# Shaping a minibinder against the chaperone FliS

FliS is a flagellar secretion chaperone, here from Gammaproteobacteria, that holds flagellin before its export. The site considered is a helical surface that mixes nonpolar and charged side chains, and the binder is a 67-residue miniprotein.

Target sequence: MFTEESGFDAYQQVDVEAQAAAASPYQLVLMLIEGFLDTLTRAEGHMEAKRFKEKGEAIARCLDIIGGLNSALDMERGGEMAEQMNRLYDFCSLRLFEASTGNDATKLAEVREVMTNIQEGWKNFGVAHGNN

Starting binder: MLEILRALKNIILAESPDEAFRLIERAMEFIREERRSTENPRERELYDRVYRALSRARDDYEEERRR

Folding the sequences together gives this model.
Amino acid sequence: MFTEESGFDAYQQVDVEAQAAAASPYQLVLMLIEGFLDTLTRAEGHMEAKRFKEKGEAIARCLDIIGGLNSALDMERGGEMAEQMNRLYDFCSLRLFEASTGNDATKLAEVREVMTNIQEGWKNFGVAHGNN
Amino acid sequence: MLEILRALKNIILAESPDEAFRLIERAMEFIREERRSTENPRERELYDRVYRALSRARDDYEEERRR
Repeated sequence: MFTEESGFDAYQQVDVEAQAAAASPYQLVLMLIEGFLDTLTRAEGHMEAKRFKEKGEAIARCLDIIGGLNSALDMERGGEMAEQMNRLYDFCSLRLFEASTGNDATKLAEVREVMTNIQEGWKNFGVAHGNN
Repeated sequence: MLEILRALKNIILAESPDEAFRLIERAMEFIREERRSTENPRERELYDRVYRALSRARDDYEEERRR
């Protein structure tokens, strides 16, 4: 009779994977928000310098990062918090689009404010749950 | 929402006002169809907001073509 592995080895493997998975969603969200804000800063600089092709590419990367943030919400199993975050991400997506097509830096600033507030809220959640 | 983000990204990355205009009209048609197929009020509101943003972008590119 074939057995894939001993029960002790399976527990050790699952423990390591569970530990990484438990840390990943929180850390992934923080990494994505940081990358978003860095990329947004580049878009702001490109727009000010009238480098419109590079500005569009930076804003497109911001939209890609929002896609990742939405996927991270799905991994956290929804709820009212996830729905609120989805609404904020949808707002940012549309504002980014409008900022790019209208070359309007004030809309980039609005997105920065929203994402900074999300970042602070996420950091406060991590502190309350021991994720420093 | 991924299909919406992809459509918006394609418009942003368009290489000419004519291409952007065509992509916007295609995206507006897609949004109209998606709105018709859902009864979820939040999705319908989102589609309405996306449609308005696309319509405004179309106006911006139309002004650029006249210049």

The site spans target residues G56 to G67 and R87 to T101, which face the binder's helices 1 and 3. All structures and binding outcomes below are computational estimates, with no measurement behind them. Each variant is made from, and compared with, the parent sequence, meaning the best design so far.

## Around target F97

The complex with the binder bearing A57→E is likely looser than with the parent sequence. The alanine, in helix 3, rests against target F97 and T101. Glutamate keeps those contacts and adds a hydrogen bond to T101, but binder A53 loses touch with target E98. The new bond may not repay the cost of fitting a larger, charged group here, and alanine stays.

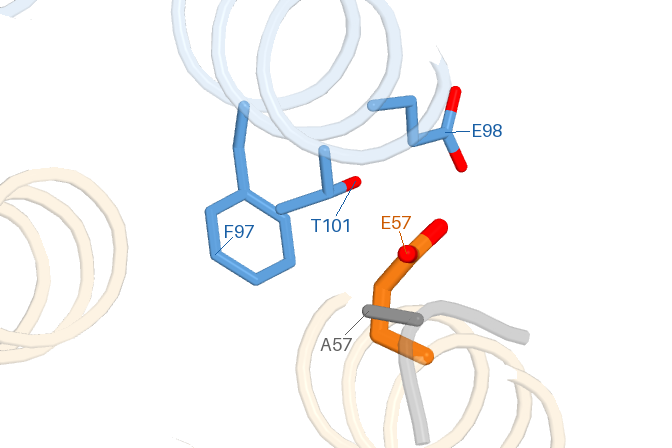
Binder A57→E beside target F97, E98 and T101, with the old side chain gray, the new one orange and target residues blue. Dashes in these pictures mark polar contacts in a single prediction; the discussion ignores those that don't recur across predictions.

For L8→F, the prediction is improved binding. Leucine at this helix 1 position packs against target F97, whereas phenylalanine also reaches S93 and L94. The broad ring probably covers more of this largely nonpolar patch. F8 becomes part of the parent sequence.

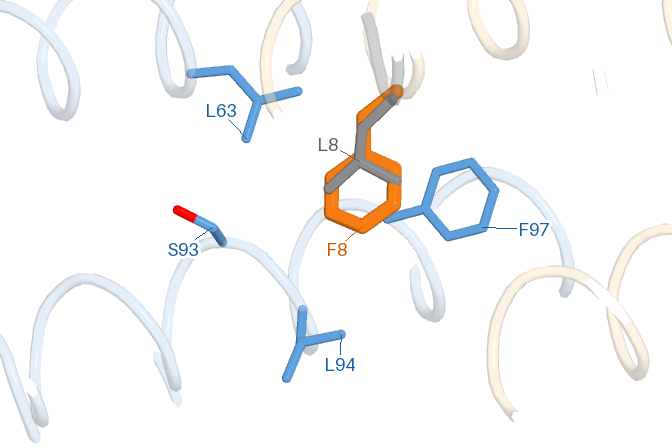
Binder L8→F with target L63, S93, L94 and F97.

I12→V is predicted to leave binding unchanged. In helix 1, isoleucine contacts target G56, F97 and S100. The shorter valine keeps S100 but exchanges the others for I59 and A60, apparently an even trade. Isoleucine is retained.

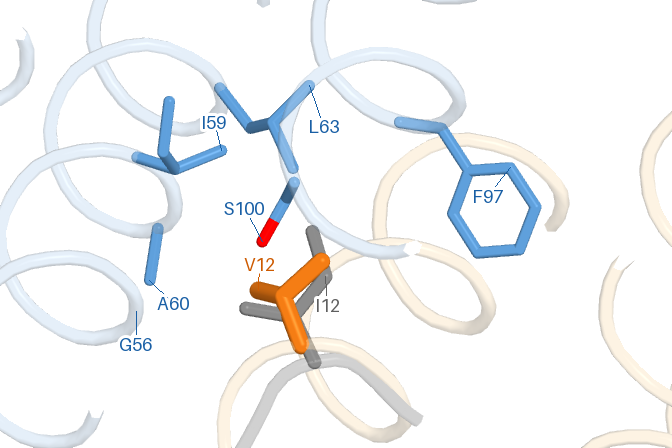
Binder I12→V among target G56, I59, A60, F97 and S100.

The binder with I4→V and V50→I should bind the target about as avidly as the parent sequence. Position 4, in helix 1, has no lasting target contact with either side chain, and position 50, in helix 3, only grazes target L94 before and after. These conservative exchanges alter little at the interface and are set aside.

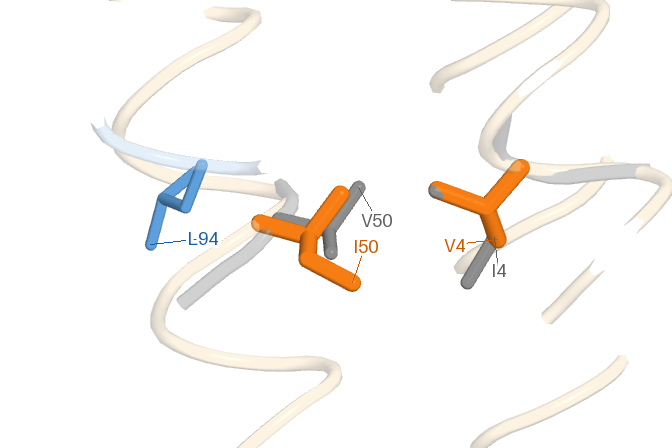
The I4→V and V50→I variant, shown with target L94.

## Along helix 1 and across to helix 3

Against the target, the K9→E form is expected to perform on a par with the parent sequence. Lysine, in helix 1, lies against target A60, L63 and D64 and forms a salt bridge with D64. Glutamate still packs against A60 and L63 and gains a hydrogen bond to the D64 backbone, although it brings like charges together. The salt bridge therefore seems dispensable, perhaps because water weakens charge interactions at an interface's edge. Lysine remains.

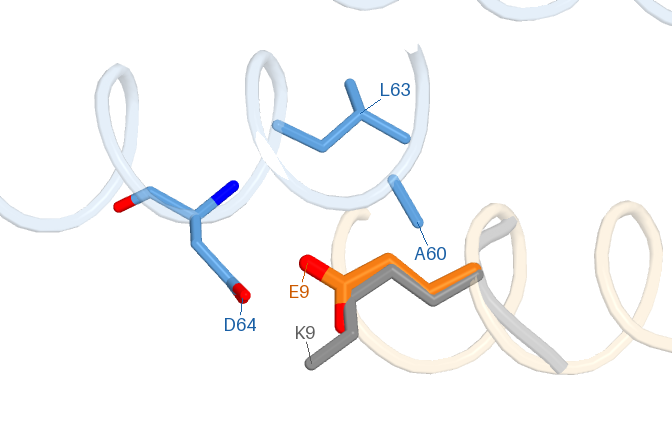
Binder K9→E next to target A60, L63 and D64.

Introduced at the same position, K9→P is a large predicted setback for binding. No reliable binding arrangement emerges, so there are no new contacts to compare with those of lysine. Since glutamate is tolerated, loss of the salt bridge is an unlikely cause. More plausibly, proline distorts helix 1, because it has no amide hydrogen to donate to the helical backbone. The variant is discarded.

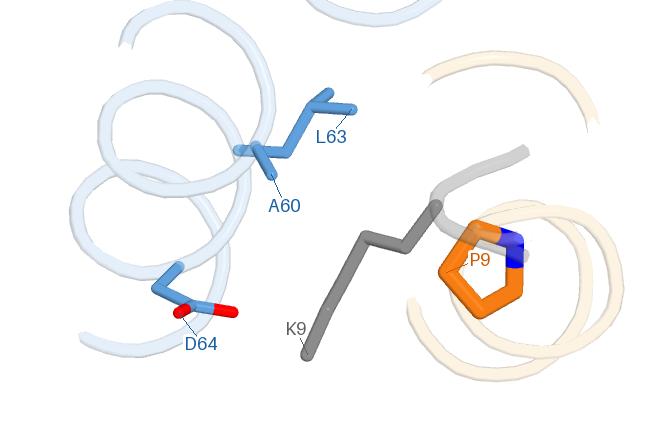
Binder K9→P with target A60, L63 and D64.

The complex with the binder bearing L54→T is likely far looser than with the parent sequence. Leucine projects from helix 3 onto target F97, and with threonine the binder cannot be placed with confidence. Threonine is shorter, more polar and less suited to a helix, so it may weaken both the packing against F97 and the binder's own fold. Leucine is kept.

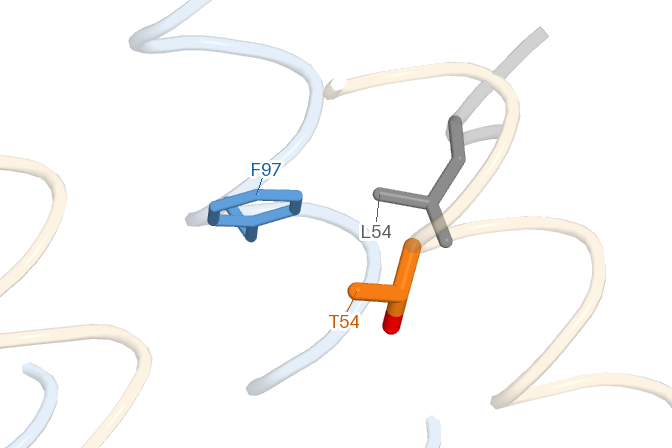
Binder L54→T beside target F97.

For L5→S together with I11→P, the prediction is much poorer binding. In helix 1 of the parent sequence, L5 brushes target L63, G67 and S93, while I11 packs against F97. The variant has no dependable modelled complex. Serine removes nonpolar surface and proline may break the helix, but their effects cannot be separated. Neither is carried forward.

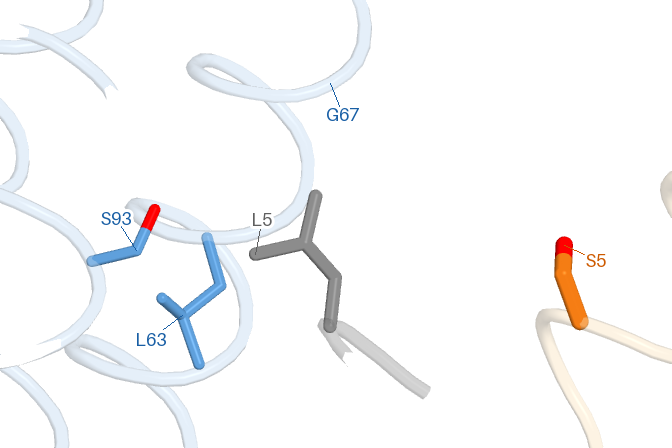
Binder L5→S near target L63, G67 and S93, with the variant laid onto the earlier design's pose.

R42→Y combined with V50→I is predicted to strengthen binding. Arginine 42, in helix 3, forms a salt bridge with target D90 and a hydrogen bond to N86, but it also presses against the like-charged R87. Tyrosine packs against R87 without that repulsion and hydrogen bonds to D90. Position 50 still only skims target L94.

Relief of charge repulsion is a reasonable explanation, particularly as V50→I brought no evident gain alongside I4→V. No variant tests R42→Y alone, however, so the credit belongs to the pair. Both join F8 in the parent sequence.

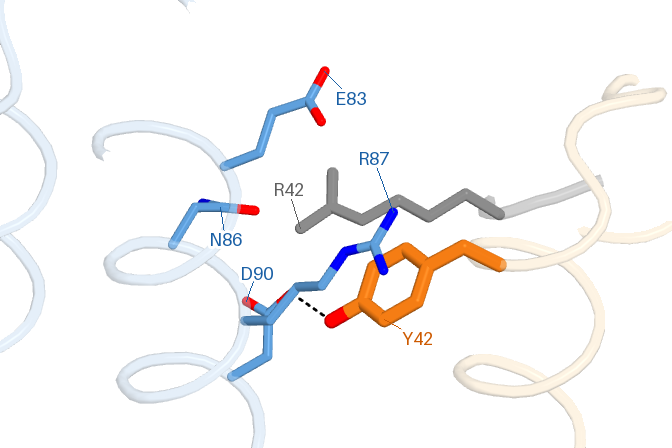
Binder R42→Y with target E83, N86, R87 and D90.

## The face of helix 1 and the periphery

The binder with L5→R should bind about as avidly as the parent sequence. Leucine here packs against target I66, and arginine adds contacts with L63 and S93. Its long hydrocarbon stem can probably stand in for leucine, but the extra reach brings no predicted benefit. L5 stays.

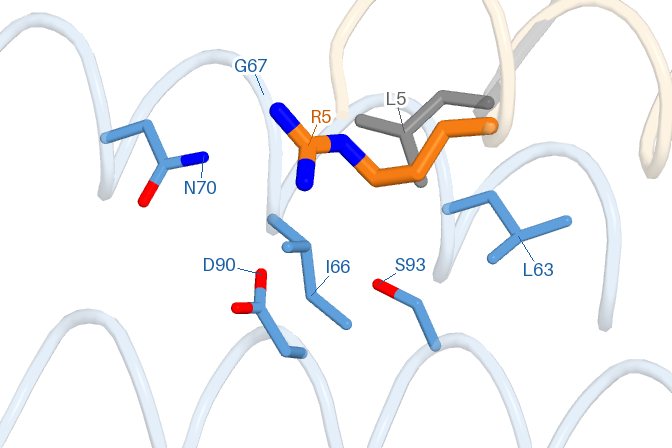
Binder L5→R near target L63, I66 and S93.

The I12→L form is expected to perform as well as the parent sequence. Leucine preserves the contacts with target F97 and S100 and touches I59 in place of G56. Taken with the valine variant, this suggests that the pocket accepts aliphatic side chains of several shapes. The parent keeps I12.

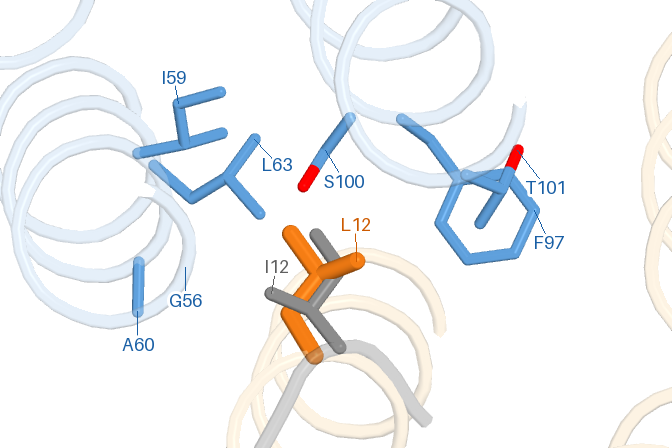
Binder I12→L among target G56, I59, F97 and S100.

Introduced into helix 3, E62→D is a neutral change for predicted binding. Neither acid makes sustained contact with the target, so shortening the side chain has little to affect. The mutation is not adopted.

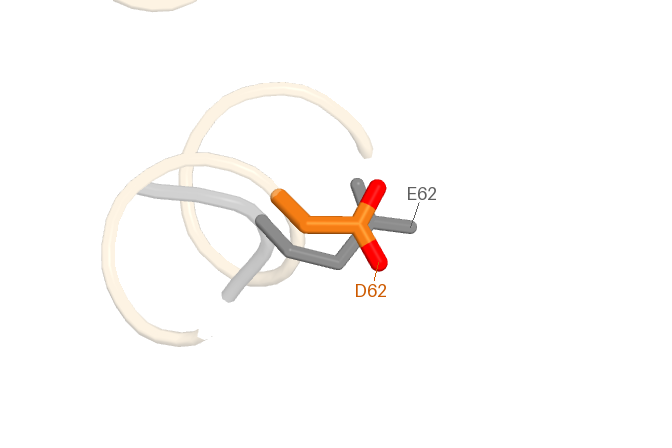
Binder E62→D, with no target residue close enough to be drawn.

The complex with the binder bearing L2→E and I12→L is likely no different in strength from that of the parent sequence. Position 2, in helix 1, stays clear of the target as leucine or glutamate. L12 again contacts target I59, F97 and S100, so the added charge appears to matter little. The parent is unchanged.

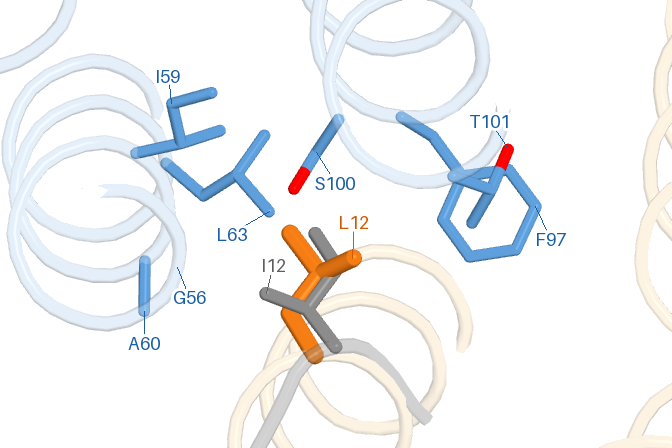
Binder I12→L in the variant also carrying L2→E, with target G56, I59, F97 and S100.

For F8→W with K9→I, the prediction is far poorer binding. In the parent sequence, F8 lies against target S93, L94 and F97, while K9 packs against A60 and pairs with D64. The variant yields no trustworthy complex. Tryptophan may be too bulky for the space that phenylalanine fills, or the branched isoleucine may fit badly beside A60 and D64. Neither can be blamed alone, and both are dropped.

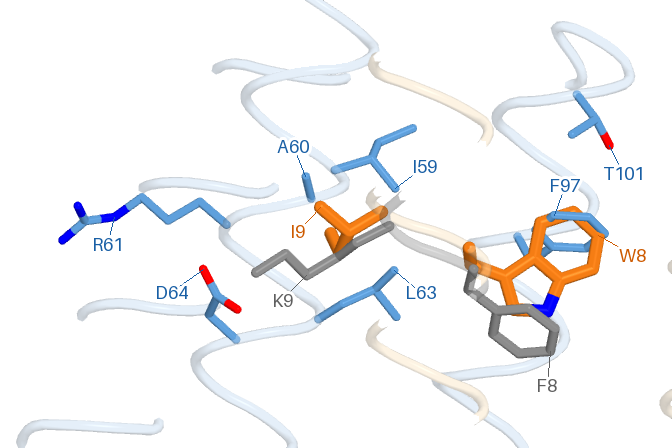
Binder F8→W and K9→I near target A60, L63, D64 and F97, with the variant laid onto the earlier design's pose.

D60→N is predicted to leave binding as it was. The binder's aspartate, late in helix 3, makes only glancing contact with target T101, and asparagine lightly touches T101 and G102. Charge seems unimportant at this margin, and aspartate remains.

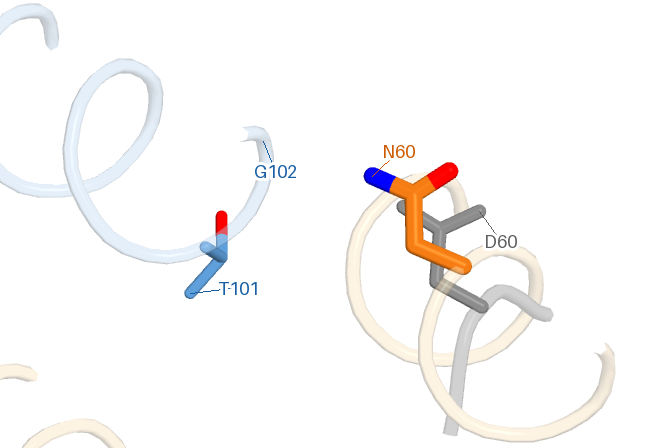
Binder D60→N beside target T101 and G102.

The binder with both L5→R and I12→L should bind about as avidly as the parent sequence. R5 keeps the contact with target I66 and adds S93, while L12 again exchanges G56 for I59. Each mutation is neutral alone, and combining them reveals no cooperation. Neither is retained.

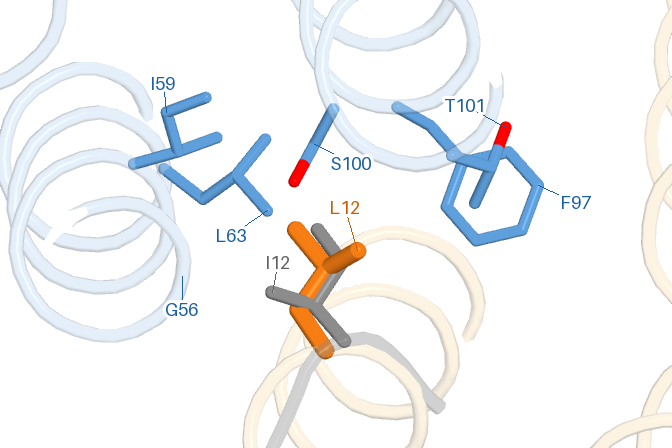
Binder I12→L in the variant also carrying L5→R, with target G56, I59, F97 and S100.

## Helix 3 and the rim

The form carrying Y42→F and A53→P is expected to perform far worse than the parent sequence. Tyrosine packs against target R87 and hydrogen bonds to D90, whereas phenylalanine, which lacks the hydroxyl, holds no lasting contact. P53 still touches target F97 and E98, as alanine does, but may strain the middle of helix 3. Either change could contribute, and the parent keeps Y42 and A53.

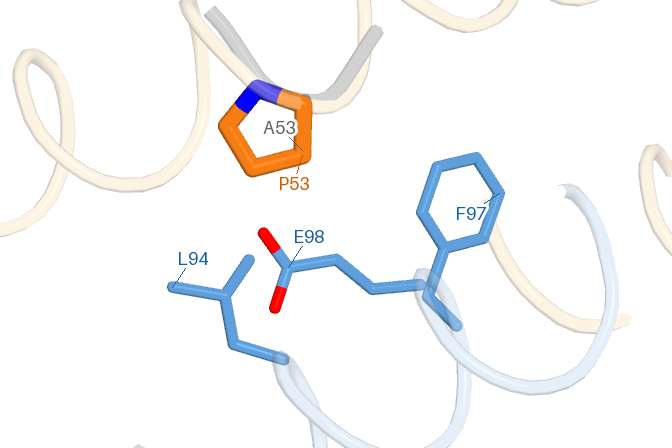
Binder A53→P in the variant also carrying Y42→F, with target L94, F97 and E98.

Introduced into helix 1, N10→A is predicted to be neutral for binding. Neither residue engages the target steadily. Alanine generally favors helices, but any such benefit is not evident here, and N10 stays.

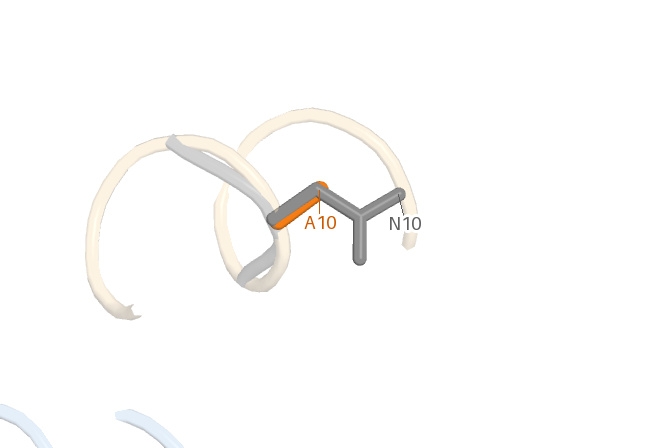
Binder N10→A, with no target residue near enough to be drawn.

The complex with the binder bearing R49→A and D60→N is likely about as tight as with the parent sequence. Position 49, in helix 3, only brushes target L94 with either side chain. At binder position 60, a light touch on target T101 becomes a hydrogen bond to its backbone. That bond is probably too exposed to add much, and the variant is not adopted.

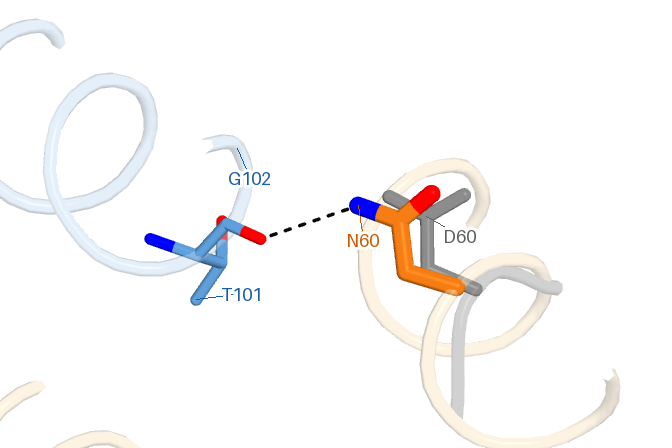
Binder D60→N in the variant also carrying R49→A, with target T101 and G102.

## The interface as a whole

The best design carries L8→F, R42→Y and V50→I. It is predicted to bind better than the starting binder, and its interface is modelled with confidence.

Final binder: MLEILRAFKNIILAESPDEAFRLIERAMEFIREERRSTENPYERELYDRIYRALSRARDDYEEERRR

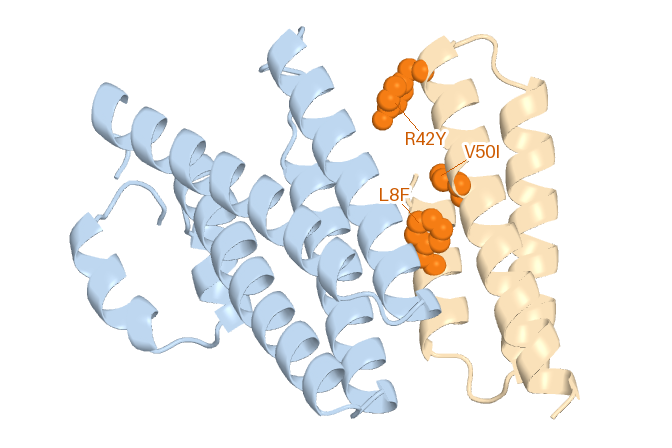
The whole final complex, with the target pale blue, the binder pale orange and side chains that differ from the start as orange spheres.

The predictions favor a nonpolar cluster around target F97, supplied by binder F8, I11, I12, A53, L54 and A57. They prefer phenylalanine to leucine at position 8, leucine to threonine at 54 and alanine to glutamate at 57, while position 12 accepts isoleucine, valine or leucine. Facing target R87 and D90, the favored design has tyrosine at 42, together with isoleucine at 50. A neutral side chain that can both pack and hydrogen bond appears to suit that mixed-charge patch.

The edges are more permissive: position 5 takes leucine or arginine, position 9 takes lysine or glutamate, and the peripheral changes tried offer no predicted gain. The predictions argue against proline in either contacting helix, since every variant containing it fares much worse, though only K9→P tests it alone. They also disfavor pairing tryptophan at 8 with isoleucine at 9, and trading nonpolar packing beside F97 for polar or charged groups.